# Editing a minibinder against a bacterial 4Fe-4S dicluster protein

The target is a bacterial 4Fe-4S dicluster domain-containing protein.

Target sequence: MRKVLIAKYMSRCMGCMSCMFACARRVRKSLSVAKSAIRIKTKGGYSSGNMVADHCLGCEEPPCIPFCPEGALVKRKNGGIILKPDLCNGCKKCIEGCPVRAIFWDEEKKLPIFCIHCGNCVEFCPHKCLEIGEI

Starting minibinder, 72 residues: PATQKDMIFYMLLGLNGNPPENDPYYDKLSTKMLKRLLRYAKEDIEEGLNYYYDGYDEKEIEVVEKILKERA

Modelled complex:
Amino acid sequence: MRKVLIAKYMSRCMGCMSCMFACARRVRKSLSVAKSAIRIKTKGGYSSGNMVADHCLGCEEPPCIPFCPEGALVKRKNGGIILKPDLCNGCKKCIEGCPVRAIFWDEEKKLPIFCIHCGNCVEFCPHKCLEIGEI
Amino acid sequence: PATQKDMIFYMLLGLNGNPPENDPYYDKLSTKMLKRLLRYAKEDIEEGLNYYYDGYDEKEIEVVEKILKERA
Repeated sequence: MRKVLIAKYMSRCMGCMSCMFACARRVRKSLSVAKSAIRIKTKGGYSSGNMVADHCLGCEEPPCIPFCPEGALVKRKNGGIILKPDLCNGCKKCIEGCPVRAIFWDEEKKLPIFCIHCGNCVEFCPHKCLEIGEI
Repeated sequence: PATQKDMIFYMLLGLNGNPPENDPYYDKLSTKMLKRLLRYAKEDIEEGLNYYYDGYDEKEIEVVEKILKERA
């Protein structure tokens, strides 16, 4: 049984970015939204309306794993993936392996950034757009 | 959701590069938020996710546990 982040109610989103700040602090100890594993954007910019959240889906058979030539990505026990950073060569091929483009890049550390399904962003969303669900 | 107070002070942790033992903002966090930080730090160490900031999670655990003990 996997507990994963689900962006179920994004119609409630006002674009405050609190989830991204909380996530960046949680996963990279940073105030930069460039370090966030969840990215809030509009479909076609602000004039288009709808907000979407890009984040790792916690796939049952993660397609990103075979894209890593060094075996640095492994399946996480309770959902998602884990990086073994000593094996990562910085090639960015894992980014191409995600069908929803939810693996981001830490330009400072030269390592990938992806959601670990911790739920910190859920607590920081004032409009309850996000939840941890079981799949 | 988190209170506004927790949101503000959580974002200020590590300001000016302060390590956890010198960070004045841990005391401002609710007990609920401190327990969440403690859980995250322990999980990160167990899963090997603490590779970005050598020693940070261990010091954070020490600081947070001291505050929680004083509040008990």

The target's site combines a basic stretch (R25, R26, R28, K29), a helix bearing N120, E123 and F124, and a hydrophobic patch (I82, L83, P85, L111). All structures and binding effects here are computed, not measured, and may be mistaken.

Each step edits the incumbent, the best binder so far, and is compared with it.

## A2L + Y40W

What comes of enlarging an N-terminal residue and a helix 2 aromatic? Predicted binding is reduced. L2 touches target E123 and F124 but loses alanine's backbone hydrogen bond to E123. W40 gives up tyrosine's contact with target C118 and its bond to the N120 backbone. Either loss could matter.

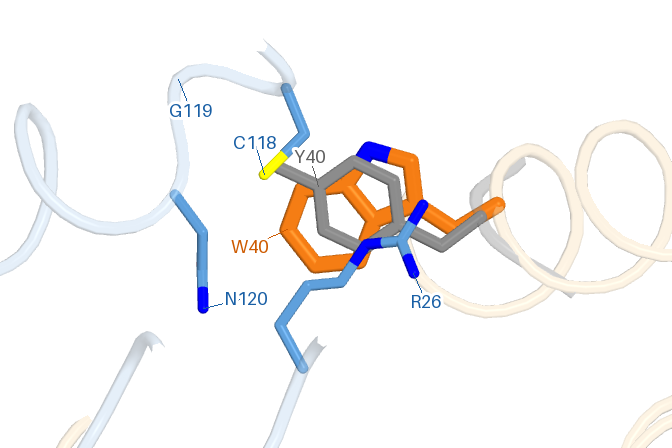
Y40W beside target R26, C118 and N120, with the old side chain gray, the new orange and target residues blue. Here and below, any dashes link polar atoms that lie close in one sampled model; the text goes by what most predictions agree on, which may be fewer bonds.

## Y10I + Y26W

How do isoleucine in helix 1 and tryptophan in a loop fare? Predicted affinity falls sharply, and the binder cannot be placed reliably. Binder Y26 only grazed the target, whereas Y10 lay against target A22, R25 and F124 and hydrogen-bonded to N120 and the R26 backbone, making it the likelier loss.

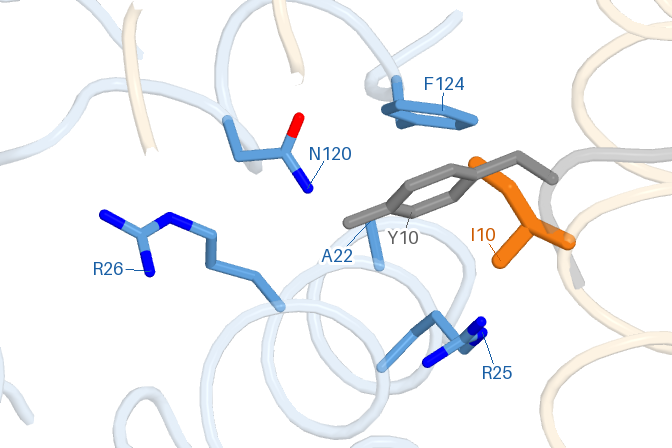
Y10I among target A22, R25, R26, N120 and F124.

## Y56D + D57Y

What if two neighbors in helix 3 trade identities? Predicted binding is essentially unchanged. Y56's hydrogen bond to target R25 and D57's salt bridge to target K29 both disappear. New hydrophobic contacts with target L31 and F114 may compensate.

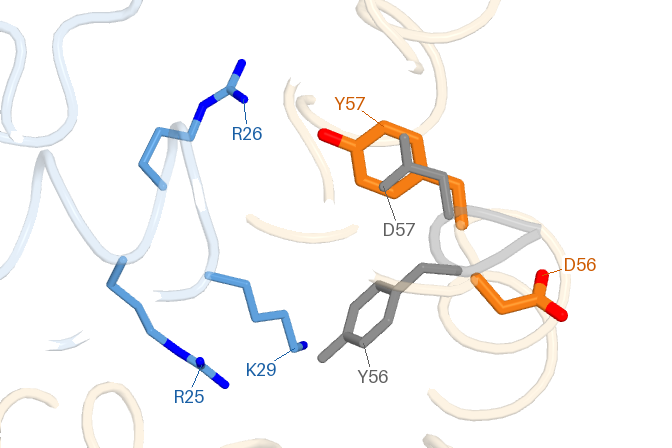
Y56D + D57Y near target R25, R26 and K29.

## A2I + E47Q

Does a branched residue near the N-terminus, with one less charge in helix 2, help? The pair is expected to hurt. Like leucine, I2 loses the backbone bond to target E123. Neutral Q47 cannot keep glutamate's salt bridge to target R76, offering another possible cause.

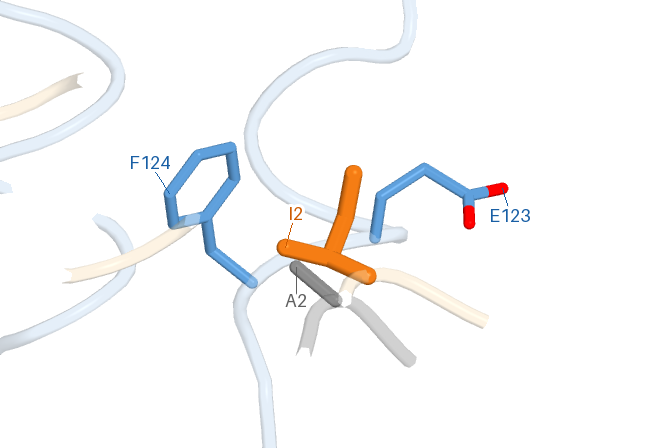
A2I beside target E123 and F124.

## Y26F + Y52K

What happens when two loop tyrosines go? Predicted affinity holds about level. Binder position 26 had little contact to lose. Y52 rested against target R28 and L111 and hydrogen-bonded to R28, while K52 merely brushes target K109. Binder Y53's new bond to the target V27 backbone may offset this.

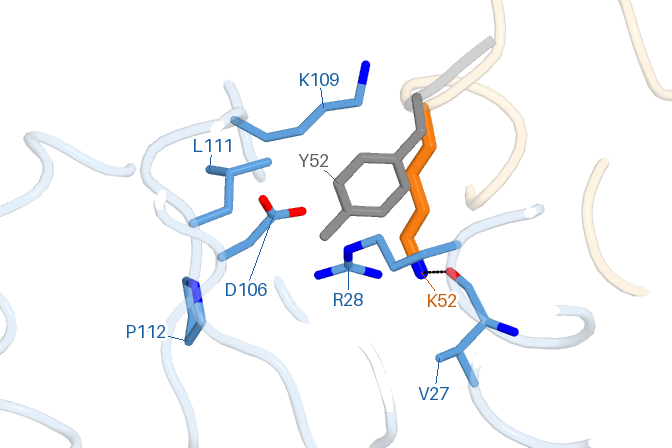
Y52K near target R28, K109 and L111.

## D44N + E60D

Can helices 2 and 3 take two conservative substitutions? The calculation strongly disfavors them and finds no dependable binding arrangement. D44 formed a salt bridge with target R26, and E60 with target R25. Asparagine removes the charge and aspartate shortens the reach, so both pairings may suffer.

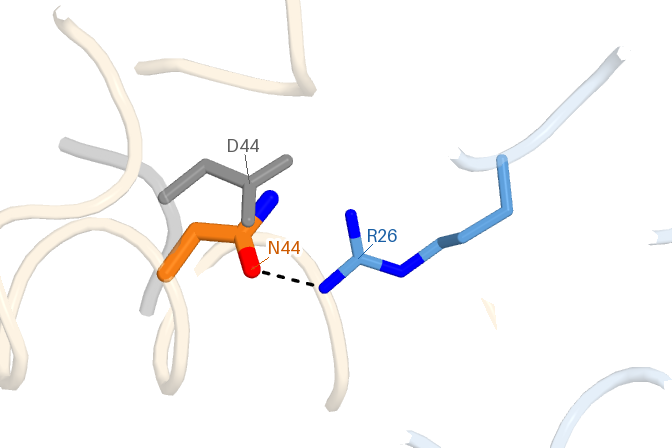
D44N beside target R26.

## D44H + Y52F

How about histidine in helix 2 and phenylalanine in the following loop? Predicted binding is greatly reduced, leaving the complex's geometry uncertain. F52 lacks the hydroxyl that could bond to target R28, but lysine was tolerated there. Suspicion therefore falls on losing D44's charge opposite target R26.

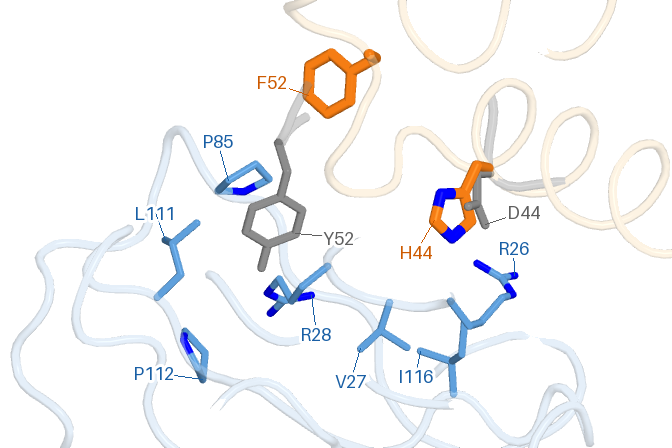
Y52F + D44H laid onto the incumbent's pose, near target R26, R28 and L111.

## L13Y + Y52W

Do larger aromatics suit two loop positions? Predicted affinity falls. Y13 keeps the backbone bond to target R25 but loses leucine's snug contact with it. W52 stays against target R28 and gains a backbone bond to target K109, yet loses the R28 hydrogen bond and L111 contact. Neither edit can be singled out.

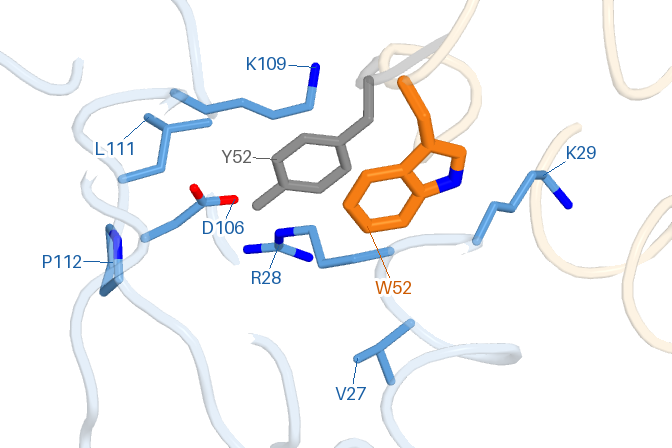
Y52W near target R28, K109 and L111.

## M7W + D44W

What does a tryptophan in each of the first two helices do? It is expected to hurt badly. W7 keeps methionine's contact with target F124 and adds a hydrogen bond to target S18. W44 lies against target R26, V27 and I116 without the salt bridge, suggesting that added surface cannot replace that charge.

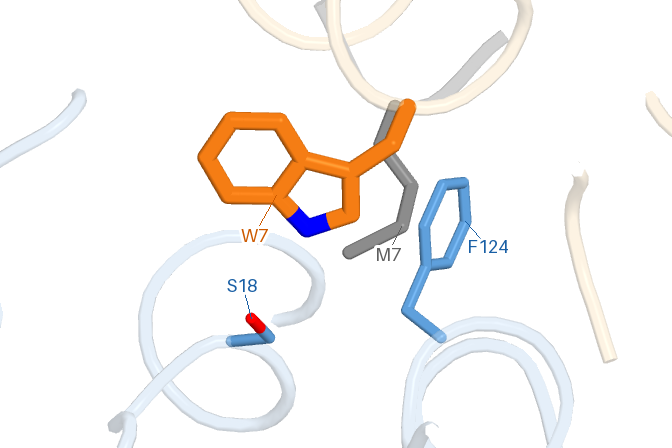
M7W beside target S18 and F124.

## Y10A + E47K

Is a trimmed helix 1 residue tolerated alongside a charge reversal in helix 2? Predicted affinity drops steeply, and no trustworthy placement emerges. Alanine cannot fill Y10's space among target A22, R25 and F124, while K47 would put a positive charge near target R76. Both are plausible liabilities.

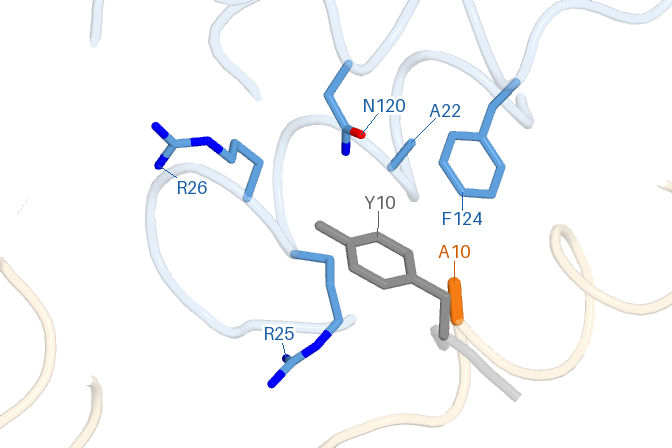
Y10A among target A22, R25, R26, N120 and F124.

## R36K + Y56D

What follows from lysine in helix 2 and aspartate in helix 3? The calculation shows no clear preference. K36 trades arginine's salt bridge with target E123 for a hydrogen bond to target N120, and D56 again makes no lasting contact. New salt bridges, from binder D54 to target K109 and binder E60 to target K29, may balance the losses.

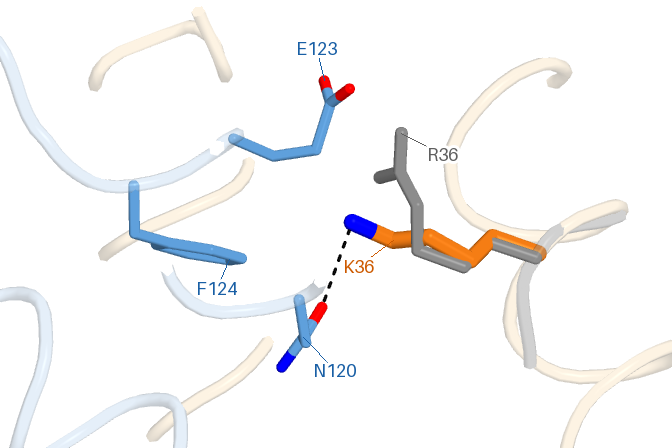
R36K near target N120, E123 and F124.

## Y56V + D57E

Does helix 3 prefer valine and a longer acid? Predicted binding is reduced. V56 still touches target K29 but loses the bond to target R25, and binder E60 takes over the K29 salt bridge from position 57. Similar losses were tolerated earlier, so the contacts leave this result unexplained.

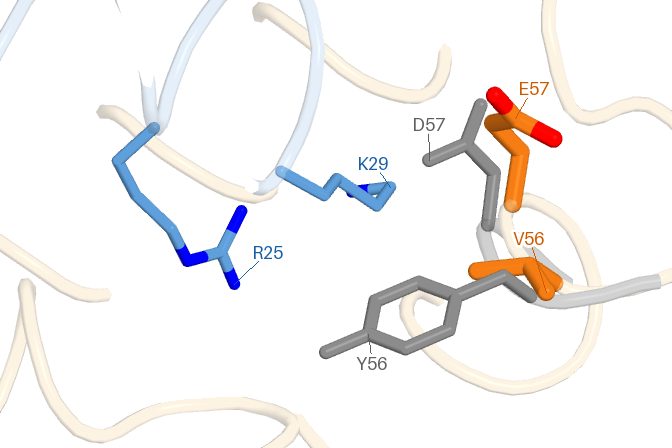
Y56V + D57E beside target R25 and K29.

## Y40M + E47F

Should helix 2 become more hydrophobic? This pair is disfavored by the calculation. M40 retains contact with target R26 and N120 but loses C118 and the N120 backbone bond. F47 exchanges the salt bridge to target R76 for contact with target I82. Both give up polar interactions, which may be the cost.

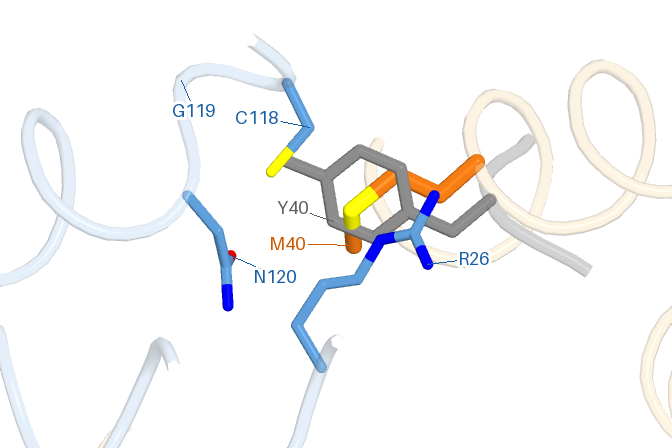
Y40M beside target R26, C118 and N120.

## M33L + L49M

What if helix 2 and the next loop exchange methionine and leucine? Predicted affinity rises, and this becomes the incumbent. L33 preserves the contact with target F124. M49 settles against target I82 and I116, which leucine only skimmed, perhaps through its longer, flexible chain. Binder Y51 also gains a bond to the target L83 backbone. The edits share the credit.

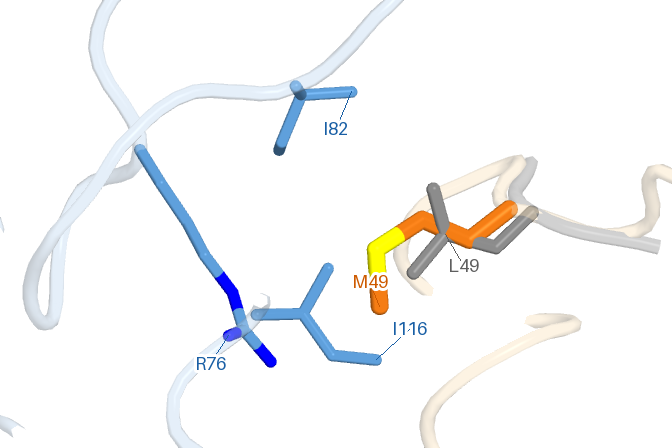
L49M near target R76, I82 and I116.

## L13F + M49Y

Can rings replace two aliphatic loop residues? The calculation heavily disfavors them and cannot settle on a bound position. L13 sat against target R25, and M49 against target I82 and I116. Rigid rings may fit poorly at either spot, though no reliable structure confirms this.

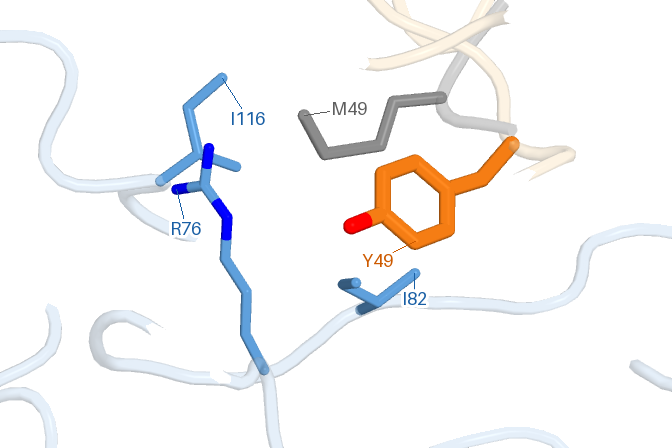
M49Y laid onto the incumbent's pose, near target R76, I82 and I116.

## L33I + Y51F

How do a helix 2 isomer swap and one less loop hydroxyl fare? Predicted binding is improved, and both edits are carried forward. I33 touches target E123 as well as F124. F51 loses the bond to target L83 but keeps contact with R28, L83 and P85, adding L111 and a backbone bond to K109. A nonpolar ring may suit this patch, though gains by binder A2 and K32 at target E123 could also contribute.

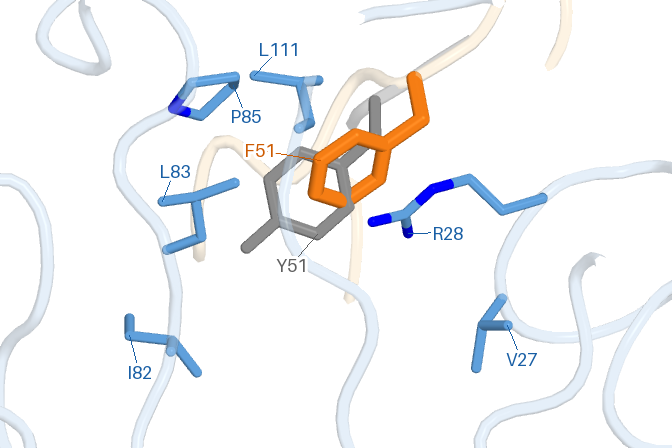
Y51F among target R28, L83, P85 and L111.

## Y40F + F51Y

What if a hydroxyl moves from helix 2 to the loop? Predicted affinity falls. F40 keeps tyrosine's nonpolar contacts but cannot bond to the target C118 and N120 backbones. Y51 loses target P85, L111 and the K109 bond, so either edit may be responsible.

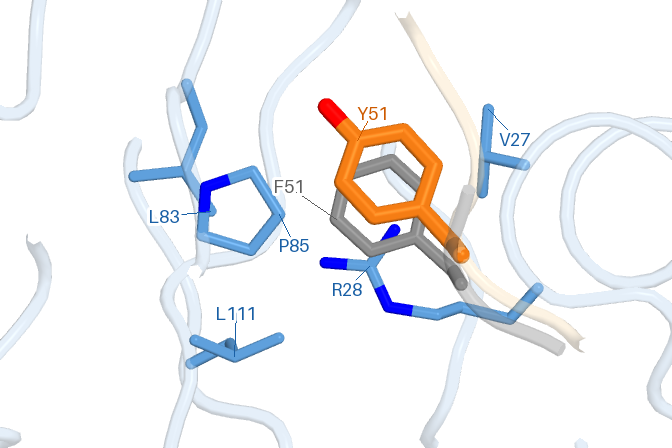
F51Y near target R28, L83, P85 and L111.

## I33M + Y40F

Does that helix 2 phenylalanine fare differently with the original methionine restored? The combination is expected to hurt. F40 again lacks both backbone bonds, while M33 keeps target F124 but loses E123, as do binder A2's added contacts and K32. The repeated decline points to Y40's hydroxyl without isolating it.

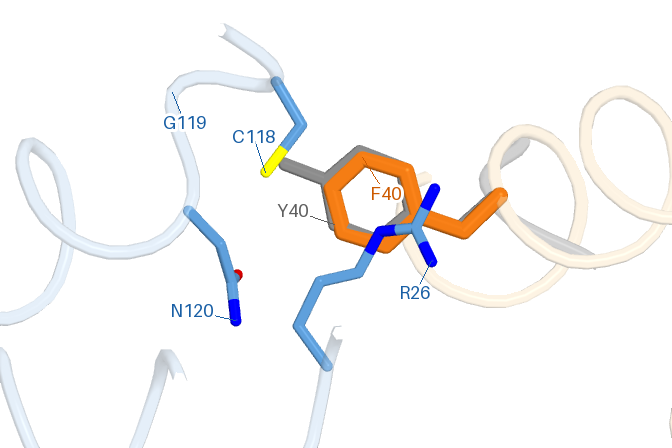
Y40F beside target R26, C118 and N120.

## The resulting design

The best design overall carries M33I + L49M + Y51F. Its predicted binding is greatly improved over the start, with a confidently modelled interface.

Final sequence: PATQKDMIFYMLLGLNGNPPENDPYYDKLSTKILKRLLRYAKEDIEEGMNFYYDGYDEKEIEVVEKILKERA

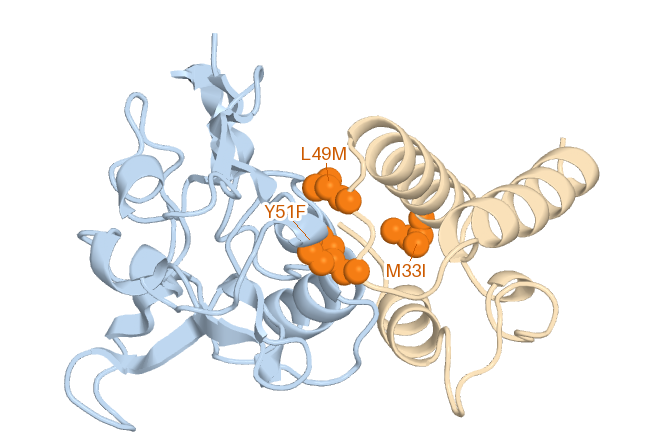
The final complex, with the target pale blue, the binder pale orange and side chains that differ from the start as orange spheres.

## What the predictions favor

Since edits always came in pairs, each preference is an inference. The predictions favor tyrosines at binder positions 10 and 40, combining ring contact with hydrogen bonds around target N120. They favor acids facing the target's arginines: above all D44 at R26, plus E47 at R76 and probably E60 at R25.

Hydrophobic fit also appears to count, with binder I33 and M7 against target F124, binder M49 against target I82, and binder F51 over target L83, P85 and L111. Alanine at binder position 2 preserves a backbone bond to target E123.

Binder positions 26, 36, 52, 56 and 57 tolerate some substitutions. The calculations argue against removing the charge at 44 or 47, replacing Y10 or Y40, enlarging A2, or putting aromatics at 13 and possibly 49.